The target was a redoxin family protein from Aerococcaceae, possibly a single domain of the full protein, and the binder was a nanobody.

Target sequence: MTSEKMNQGELAPDFNLPDIDGNMYKLSDQKGKKVYIKYWASWCPICLAGLSEIDELSKTSEDYEIVTVVSPGHNGEKNKEDFIKWFKSLNYKNMKVLVDESGKFIEDYGIRSTPTNVIVGSDGVLVKVAPGQLNKETLDQIYKEVQ

Starting nanobody: EVQLVESGGGLVQPGGSLRLSCAASGRSLSELITAWYRQAPGKGRELVAGIITPTGTYYADSVKGRFTISRDNAKNTLYLQMNSLRPEDTAVYYCVAIEYRTVGGVYYIAGDSFYWGQGTLVTVSS

In silico complex, binder last:
Amino acid sequence: MTSEKMNQGELAPDFNLPDIDGNMYKLSDQKGKKVYIKYWASWCPICLAGLSEIDELSKTSEDYEIVTVVSPGHNGEKNKEDFIKWFKSLNYKNMKVLVDESGKFIEDYGIRSTPTNVIVGSDGVLVKVAPGQLNKETLDQIYKEVQ
Amino acid sequence: EVQLVESGGGLVQPGGSLRLSCAASGRSLSELITAWYRQAPGKGRELVAGIITPTGTYYADSVKGRFTISRDNAKNTLYLQMNSLRPEDTAVYYCVAIEYRTVGGVYYIAGDSFYWGQGTLVTVSS
């Protein structure tokens, strides 16, 4: 039996966001893959302390795709131009940073804290939105249970 | 409620040193994330250094090796030692205390958890 087993929940709100280089990333195009989305902010000390780990995980992860989201001009974040300049100066090579300039991601996913984790199954279902800095061990365990 | 009062700013020559202090009242800083932010003219606020309980300390790349954050829990005071100062360090420096929450051993910041000092101006100029 091919798995028709669906994760619990409703479909994740779609988005189509540019990364810092202008390349578009559309969530609905990723159906068939498990997707981890980390929402963060440049003013968030917890988030910044975790950047090297998420960058390394973006390089090495095989079981789920990793993207991160920031909202320039919203929630206290730098404007878009200053954010991109600042982030490029950090020289992270692997993490994908999507730019939510409209702030719609904040609204659609109910973002109220940083960092926030958005767990999307291979069926496109929004499995969980949970605050807190997660490490690789915890993420791997979560994605063992996520379909 | 946390009240934060910075001191120690001033005018200093390039290569000089300053020590910023931040006296806190209302709550123990040991219960909070404590950090220094700065805002240069025409720029947004940036995190400079933080004591991020339980994960240790954070320094922005632009200040690593030159700045040291520390906290004296008995005096409820946060410090920033700034050495080898450069003109680009010119900014208003803010002492910030941040309430965090823990769920299952992970920690996060909710959107209205910040307590800001009034800021102290540091000018690095010949």
């Amino acid at each position: 039996m091919t798995s028709e087993k669906m994760n619990q929940g409703e479909l994740a709100p779609d988005f189509n966001l540019p990364d810092i280089d202008g390349n578009m990333y559309k969530l609905s195009d990723q159906k068939g893959k498990k997707v981890y989305i980390k929402y963060w902010a440049s003013w968030c000390p917890i988030c910044l302390a975790g950047l090297s780990e998420i960058d390394e995980l973006s390089k090495t992860s095989e079981d789920y795709e990793i993207v991160t989201v920031v909202s320039p001009g919203h929630n206290g974040e730098k404007n878009k131009e200053d954010f991109i300049k600042w982030f490029k100066s950090l020289n992270y090579k692997n993490m994908k940073v999507l730019v939510d300039e409209s702030g719609k991601f904040i609204e659609d996913y109910g973002i109220r804290s940083t960092p926030t984790n958005v767990i999307v199954g291979s069926d496109g279902v929004l499995v969980k939105v949970a605050p807190g800095q997660l490490n690789k061990e915890t993420l791997d365990q979560i994605y063992k249970e996520v379909q | 409620e946390v009240q934060l009062v910075e001191s120690g700013g001033g005018l200093v020559q390039p290569g000089g040193s300053l020590r910023l202090s931040c006296a806190a009242s209302g709550r123990s800083l040991s219960e909070l994330i404590t950090a220094w932010y700065r805002q240069a003219p025409g720029k947004g606020r940036e995190l400079v250094a933080g004591i991020i309980t339980p994960t240790g300390t954070y320094y922005a790349d632009s200040v690593k090796g030159r700045f040291t954050i520390s906290r004296d829990n008995a005096k409820n005071t946060l410090y920033l030692q700034m050495n080898s100062l450069r003109p680009e360090d010119t900014a208003v420096y803010y002492c910030v205390a941040i309430e965090y929450r823990t769920v299952g051993g992970v920690y996060y910041i909710a959107g209205d958890s910040f307590y800001w000092g009034q800021g102290t101006l540091v000018t690095v100029s010949s």

The site centred on target residues W43, P45, I46 and L48, a largely nonpolar patch, together with the stretches R112 to P115 and P131 to Q133. Numbering is sequential along each chain and follows no antibody scheme. All structures and binding outcomes here were predicted by computer, not measured.

In the starting nanobody, the first lead, CDR3 residues Y107, I109 and G111 made backbone hydrogen bonds to target Q133, T114 and R112, respectively. Residues from the framework and all three CDRs surrounded the nonpolar patch.

The first step combined I98M and Y108I in CDR3, and the modelled interaction got much weaker. Binder I98 had rested on target P45, and Y108 on target S113, P131 and G132. The variant could not be placed reliably, so there were no new contacts to interpret and neither mutation could be singled out. The starting design remained the current lead.

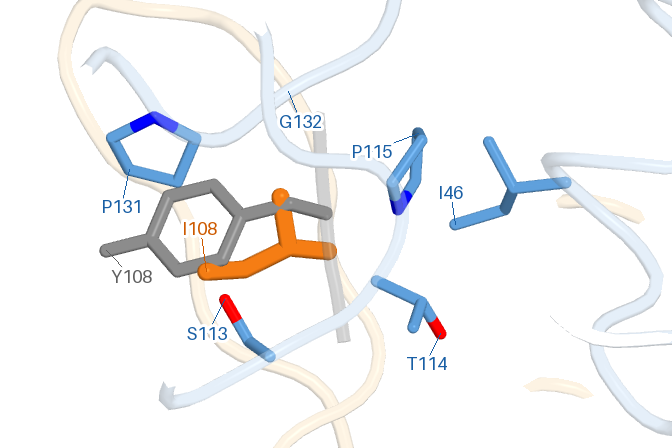
Y108I, with the old side chain in gray, the new one in orange and target residues, including S113, P131 and G132, in blue. These views use one predicted model apiece and draw its polar contacts as dashes; a bond that most other predictions lack is treated as absent in the text.

Y58L, in CDR2, left the modelled interaction about the same. Leucine kept the tyrosine's contact with target L48 and also reached P45, while binder Y37 stopped packing against target W43. An aromatic ring seemed dispensable here, but the mutation was not kept.

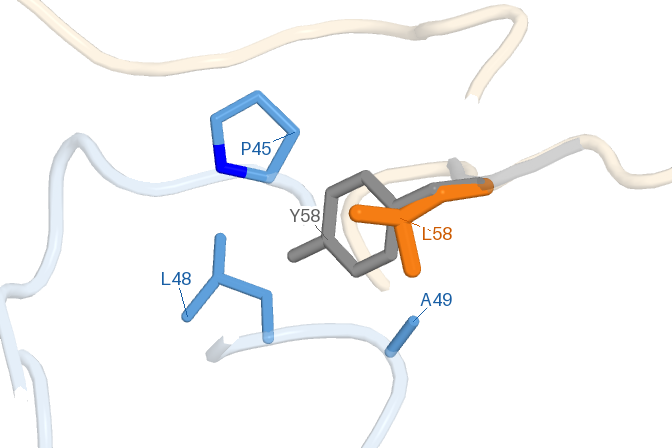
Y58L beside target P45, L48 and A49.

G111F, in CDR3, was expected to help. Glycine had offered only its backbone hydrogen bond to target R112. Phenylalanine preserved that bond and laid its ring against target W43, N75, I111, R112 and S113. Filling this space probably outweighed the packing lost between binder Y107 and target I46, and between binder Y108 and target G132. This variant became the current lead.

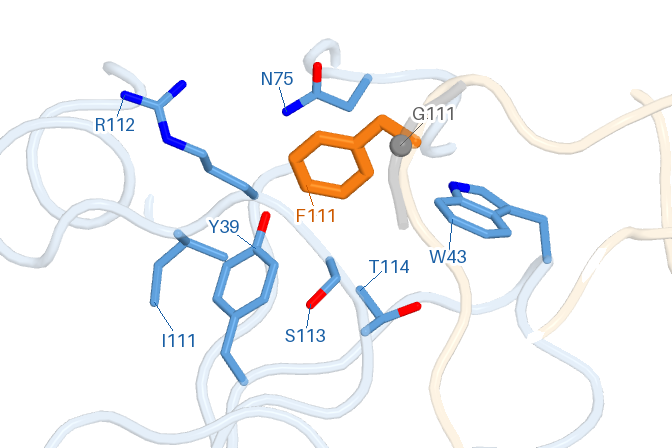
G111F among target W43, N75, I111, R112 and S113.

With I109N, also in CDR3, the modelled interaction got weaker. In the current lead, isoleucine sat against target W43 and I46. Asparagine retained the backbone bond to target T114 and added another hydrogen bond to it, but gave up the nonpolar contacts. The polar gain apparently did not repay that loss, and isoleucine stayed.

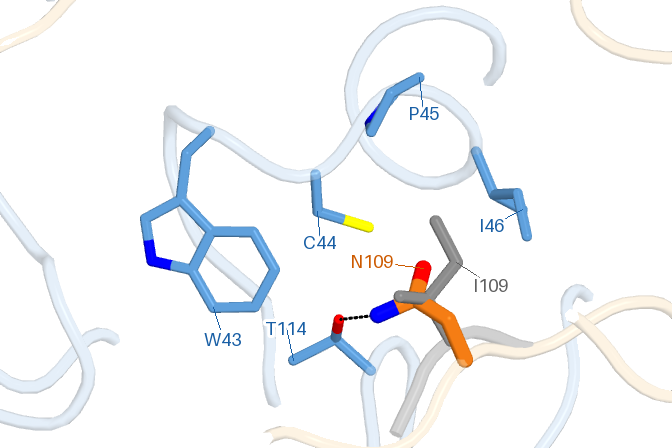
I109N near target W43, I46 and T114.

I109R, at the same position, was expected to hurt badly. The isoleucine's contacts with target W43, I46 and T114 gave way to a complex too uncertain to read. A long, charged side chain plausibly fitted poorly in these nonpolar surroundings, and the current lead was unchanged.

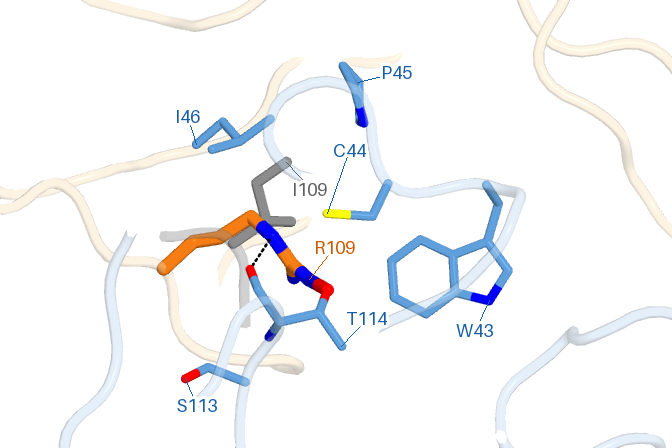
I109R with target W43, P45, I46 and T114.

Pairing Y58K in CDR2 with Y107G in CDR3 made the modelled interaction far weaker. Lysine lost the contact with target L48 and found no lasting partner. Glycine only grazed target I46, P115, G132 and Q133, without the tyrosine's backbone bond to Q133. Binder I33 and L47 also lost their hold on target I46 and P45, respectively, despite some gains elsewhere. Reduced nonpolar cover and a floppier loop may both have contributed, and the pair was dropped.

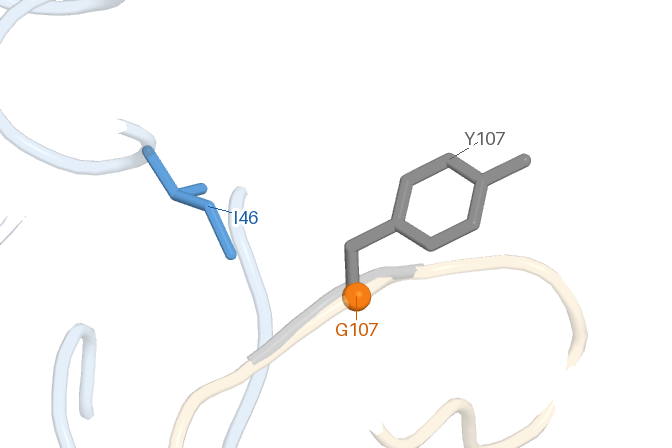
Y107G next to target I46.

The next step, I52R in CDR2 with V106L in CDR3, was expected to hurt. Arginine still touched target P45, as isoleucine had, while leucine kept valine's contact with target G132 but not Q133. In the framework, binder R45 lost a backbone hydrogen bond to target K78, and binder L47 left target L48. Charge beside the nonpolar patch was one possible cause, though the mutations were not separated. Neither was retained.

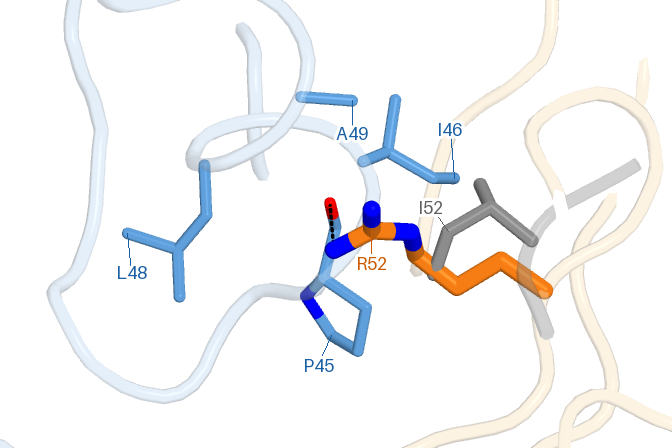
I52R facing target P45, I46, L48 and A49.

Y107L and Y108T together made no appreciable difference to the modelled interaction. Leucine reached target I46, but the backbone bond to target Q133 disappeared. Threonine kept the packing on target S113 and P131 and hydrogen-bonded to S113 and the T114 backbone. Elsewhere, binder V103 met target P131, while binder F111 lost target S113. Gains and losses seemed to cancel, and the current lead stood.

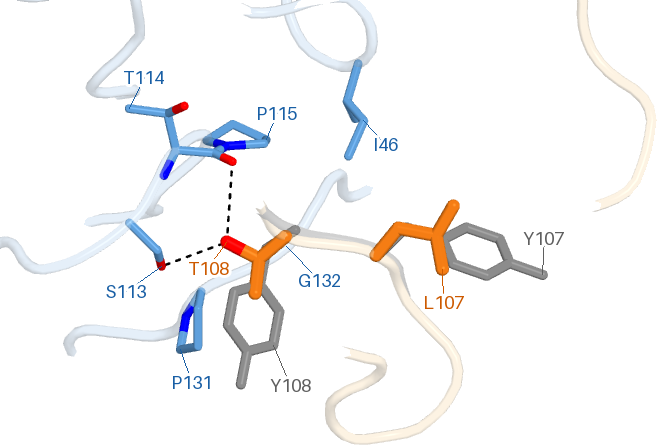
Y107L and Y108T with target I46, S113, T114 and P131.

After Y108K alone, the modelled interaction got much weaker. Tyrosine had covered target S113 and P131, whereas lysine touched only P131, and binder F111 gained target T114. So modest a change in contacts hardly explained the size of the effect, although partly burying an unpaired charge might. Lysine was not kept.

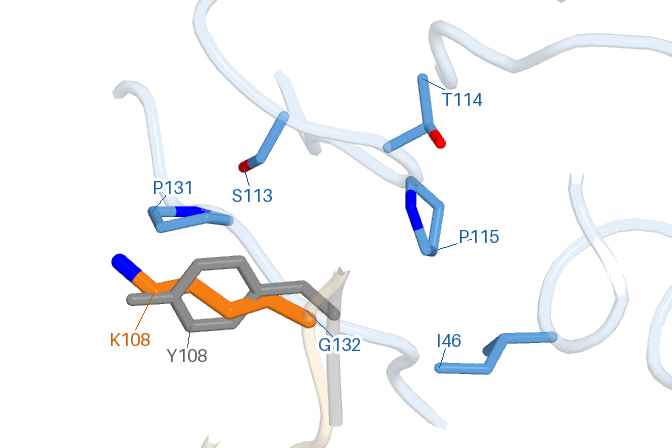
Y108K near target S113, P115 and P131.

V106I with I109L, both conservative CDR3 mutations, was expected to hurt. Binder I106 added target L134 to valine's contacts with G132 and Q133. Binder L109 held on to target I46 and the T114 backbone bond, but touched C44 in place of W43. This suggested that side-chain shape mattered at 109, although V106I could have shared responsibility. Both were set aside.

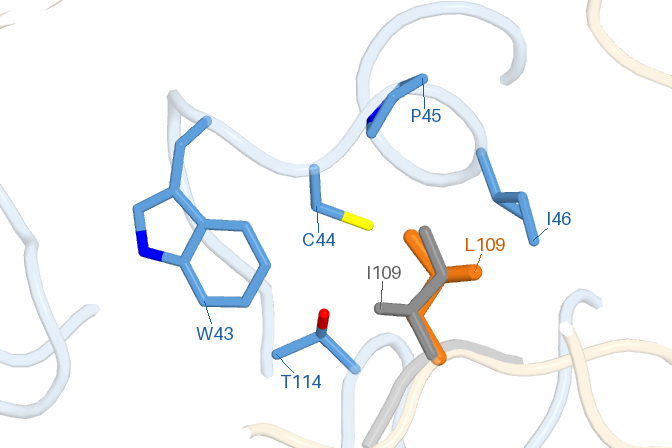
I109L beside target W43, C44, I46 and T114.

When I109W was combined with F111H, the modelled interaction became far weaker. Both old residues had leaned on target W43 and bonded to the target backbone, and no dependable arrangement emerged for their replacements. Tryptophan may have been too bulky, or histidine too polar. The current lead kept I109 and F111.

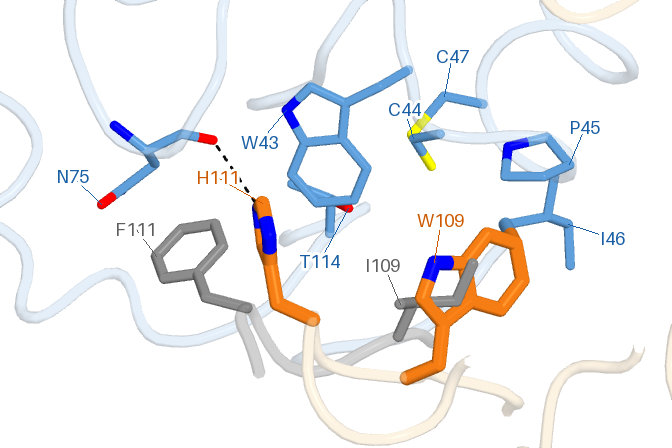
I109W and F111H with target W43, I46, N75 and T114.

I98Y and F114I, both in CDR3, strengthened the modelled interaction. Binder I98 had touched only target P45, while tyrosine also lay against W43 and hydrogen-bonded to its backbone. Binder I114 maintained the phenylalanine's contact with target W43, and binder I109 and F111 gained target P45 and T114, respectively. The tyrosine's mix of ring and hydroxyl offered a likely explanation, but its effect was not isolated. Both mutations entered the current lead.

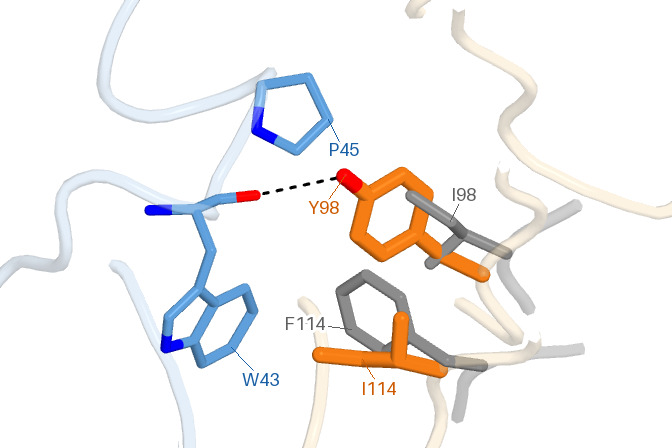
I98Y and F114I around target W43 and P45.

The step joining V106G to Y107L was expected to help. Valine had rested on target G132, and glycine merely brushed G132 and Q133. Leucine, however, added packing against target I46 and this time preserved the backbone bond to Q133, while binder Y108 regained target G132. Glycine's flexibility may have let the loop seat the leucine, though the background had also changed since Y107L was last tried. The pair was carried forward.

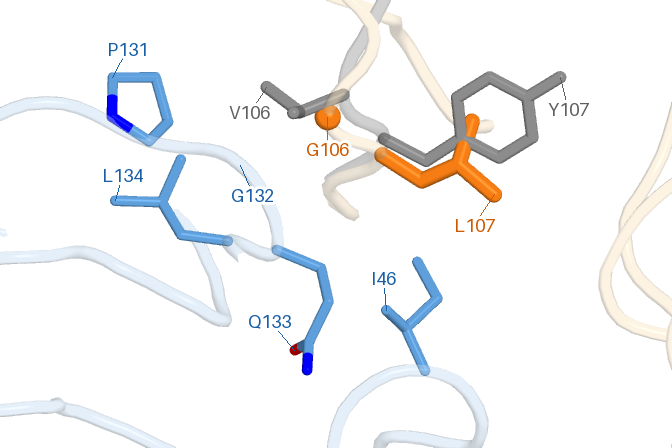
V106G and Y107L alongside target I46, G132 and Q133.

With G56L in CDR2 and Y108T in CDR3, the modelled interaction got stronger. Position 56 had no persistent target contact before or after. Threonine gave up the tyrosine's contact with target G132, stayed against S113 and P131, and hydrogen-bonded to S113 and the backbones of T114 and P115. Its small hydroxyl side chain appeared to suit this polar edge, but Y108T had earlier been part of a neutral pair, and an indirect effect of G56L remained possible. Both joined the current lead.

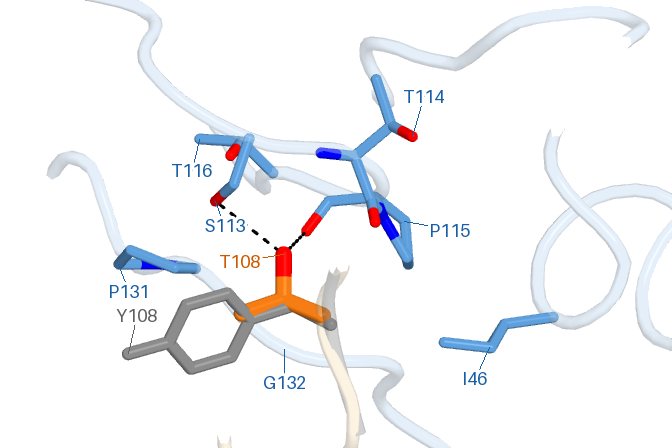
Y108T among target S113, T114, P115 and P131.

L107H together with T108N weakened the modelled interaction. Histidine retained leucine's contact with target I46 and the backbone bond to Q133. Asparagine still bonded to target S113 and touched S113 and P131, but lost threonine's bonds to the T114 and P115 backbones. That loss, or a more polar neighbour for target I46, could have accounted for the result. Neither mutation was kept.

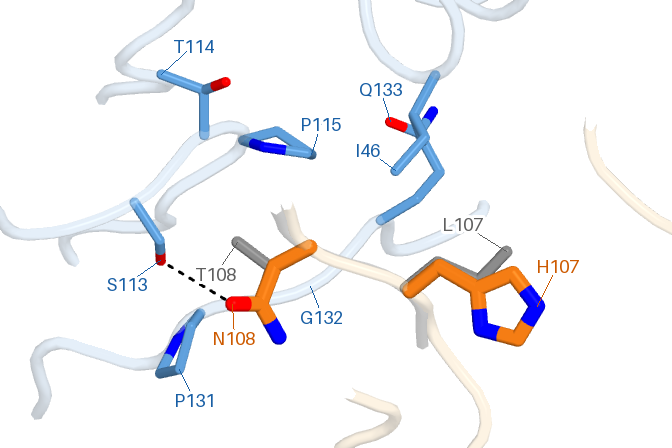
L107H and T108N with target I46, S113, T114, P115 and Q133.

The best design of the series therefore carried G56L, I98Y, V106G, Y107L, Y108T, G111F and F114I. Its interface was confidently modelled, and its predicted interaction was far stronger than that of the start.

Final nanobody: EVQLVESGGGLVQPGGSLRLSCAASGRSLSELITAWYRQAPGKGRELVAGIITPTLTYYADSVKGRFTISRDNAKNTLYLQMNSLRPEDTAVYYCVAYEYRTVGGGLTIAFDSIYWGQGTLVTVSS

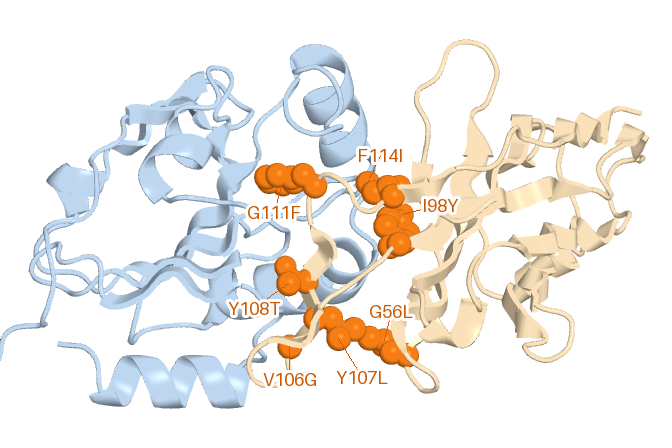
The final complex, with the target in pale blue, the binder in pale orange and side chains that differ from the start as orange spheres.

Overall, the predictions favored a CDR3 whose backbone paired with target R112, T114 and Q133 while its side chains covered the nonpolar patch. The clearest evidence, from single mutations, supported isoleucine at binder 109 and phenylalanine at 111. Paired mutations supported tyrosine at 98 with isoleucine at 114, glycine at 106 with leucine at 107, and a hydrogen-bonding threonine at 108 with leucine at 56. Binder I33, Y37, L47, I52 and Y58 completed the cover from target W43 to A49.

The predictions disfavored polar or charged residues at binder 109 and lysine at 108, and less certainly positive charge at 52 or 58, glycine at 107 and a reshaped or larger side chain at 109. They favored close nonpolar packing around target W43, P45 and I46, with uncharged hydroxyl side chains where the target's backbone offered hydrogen bonds.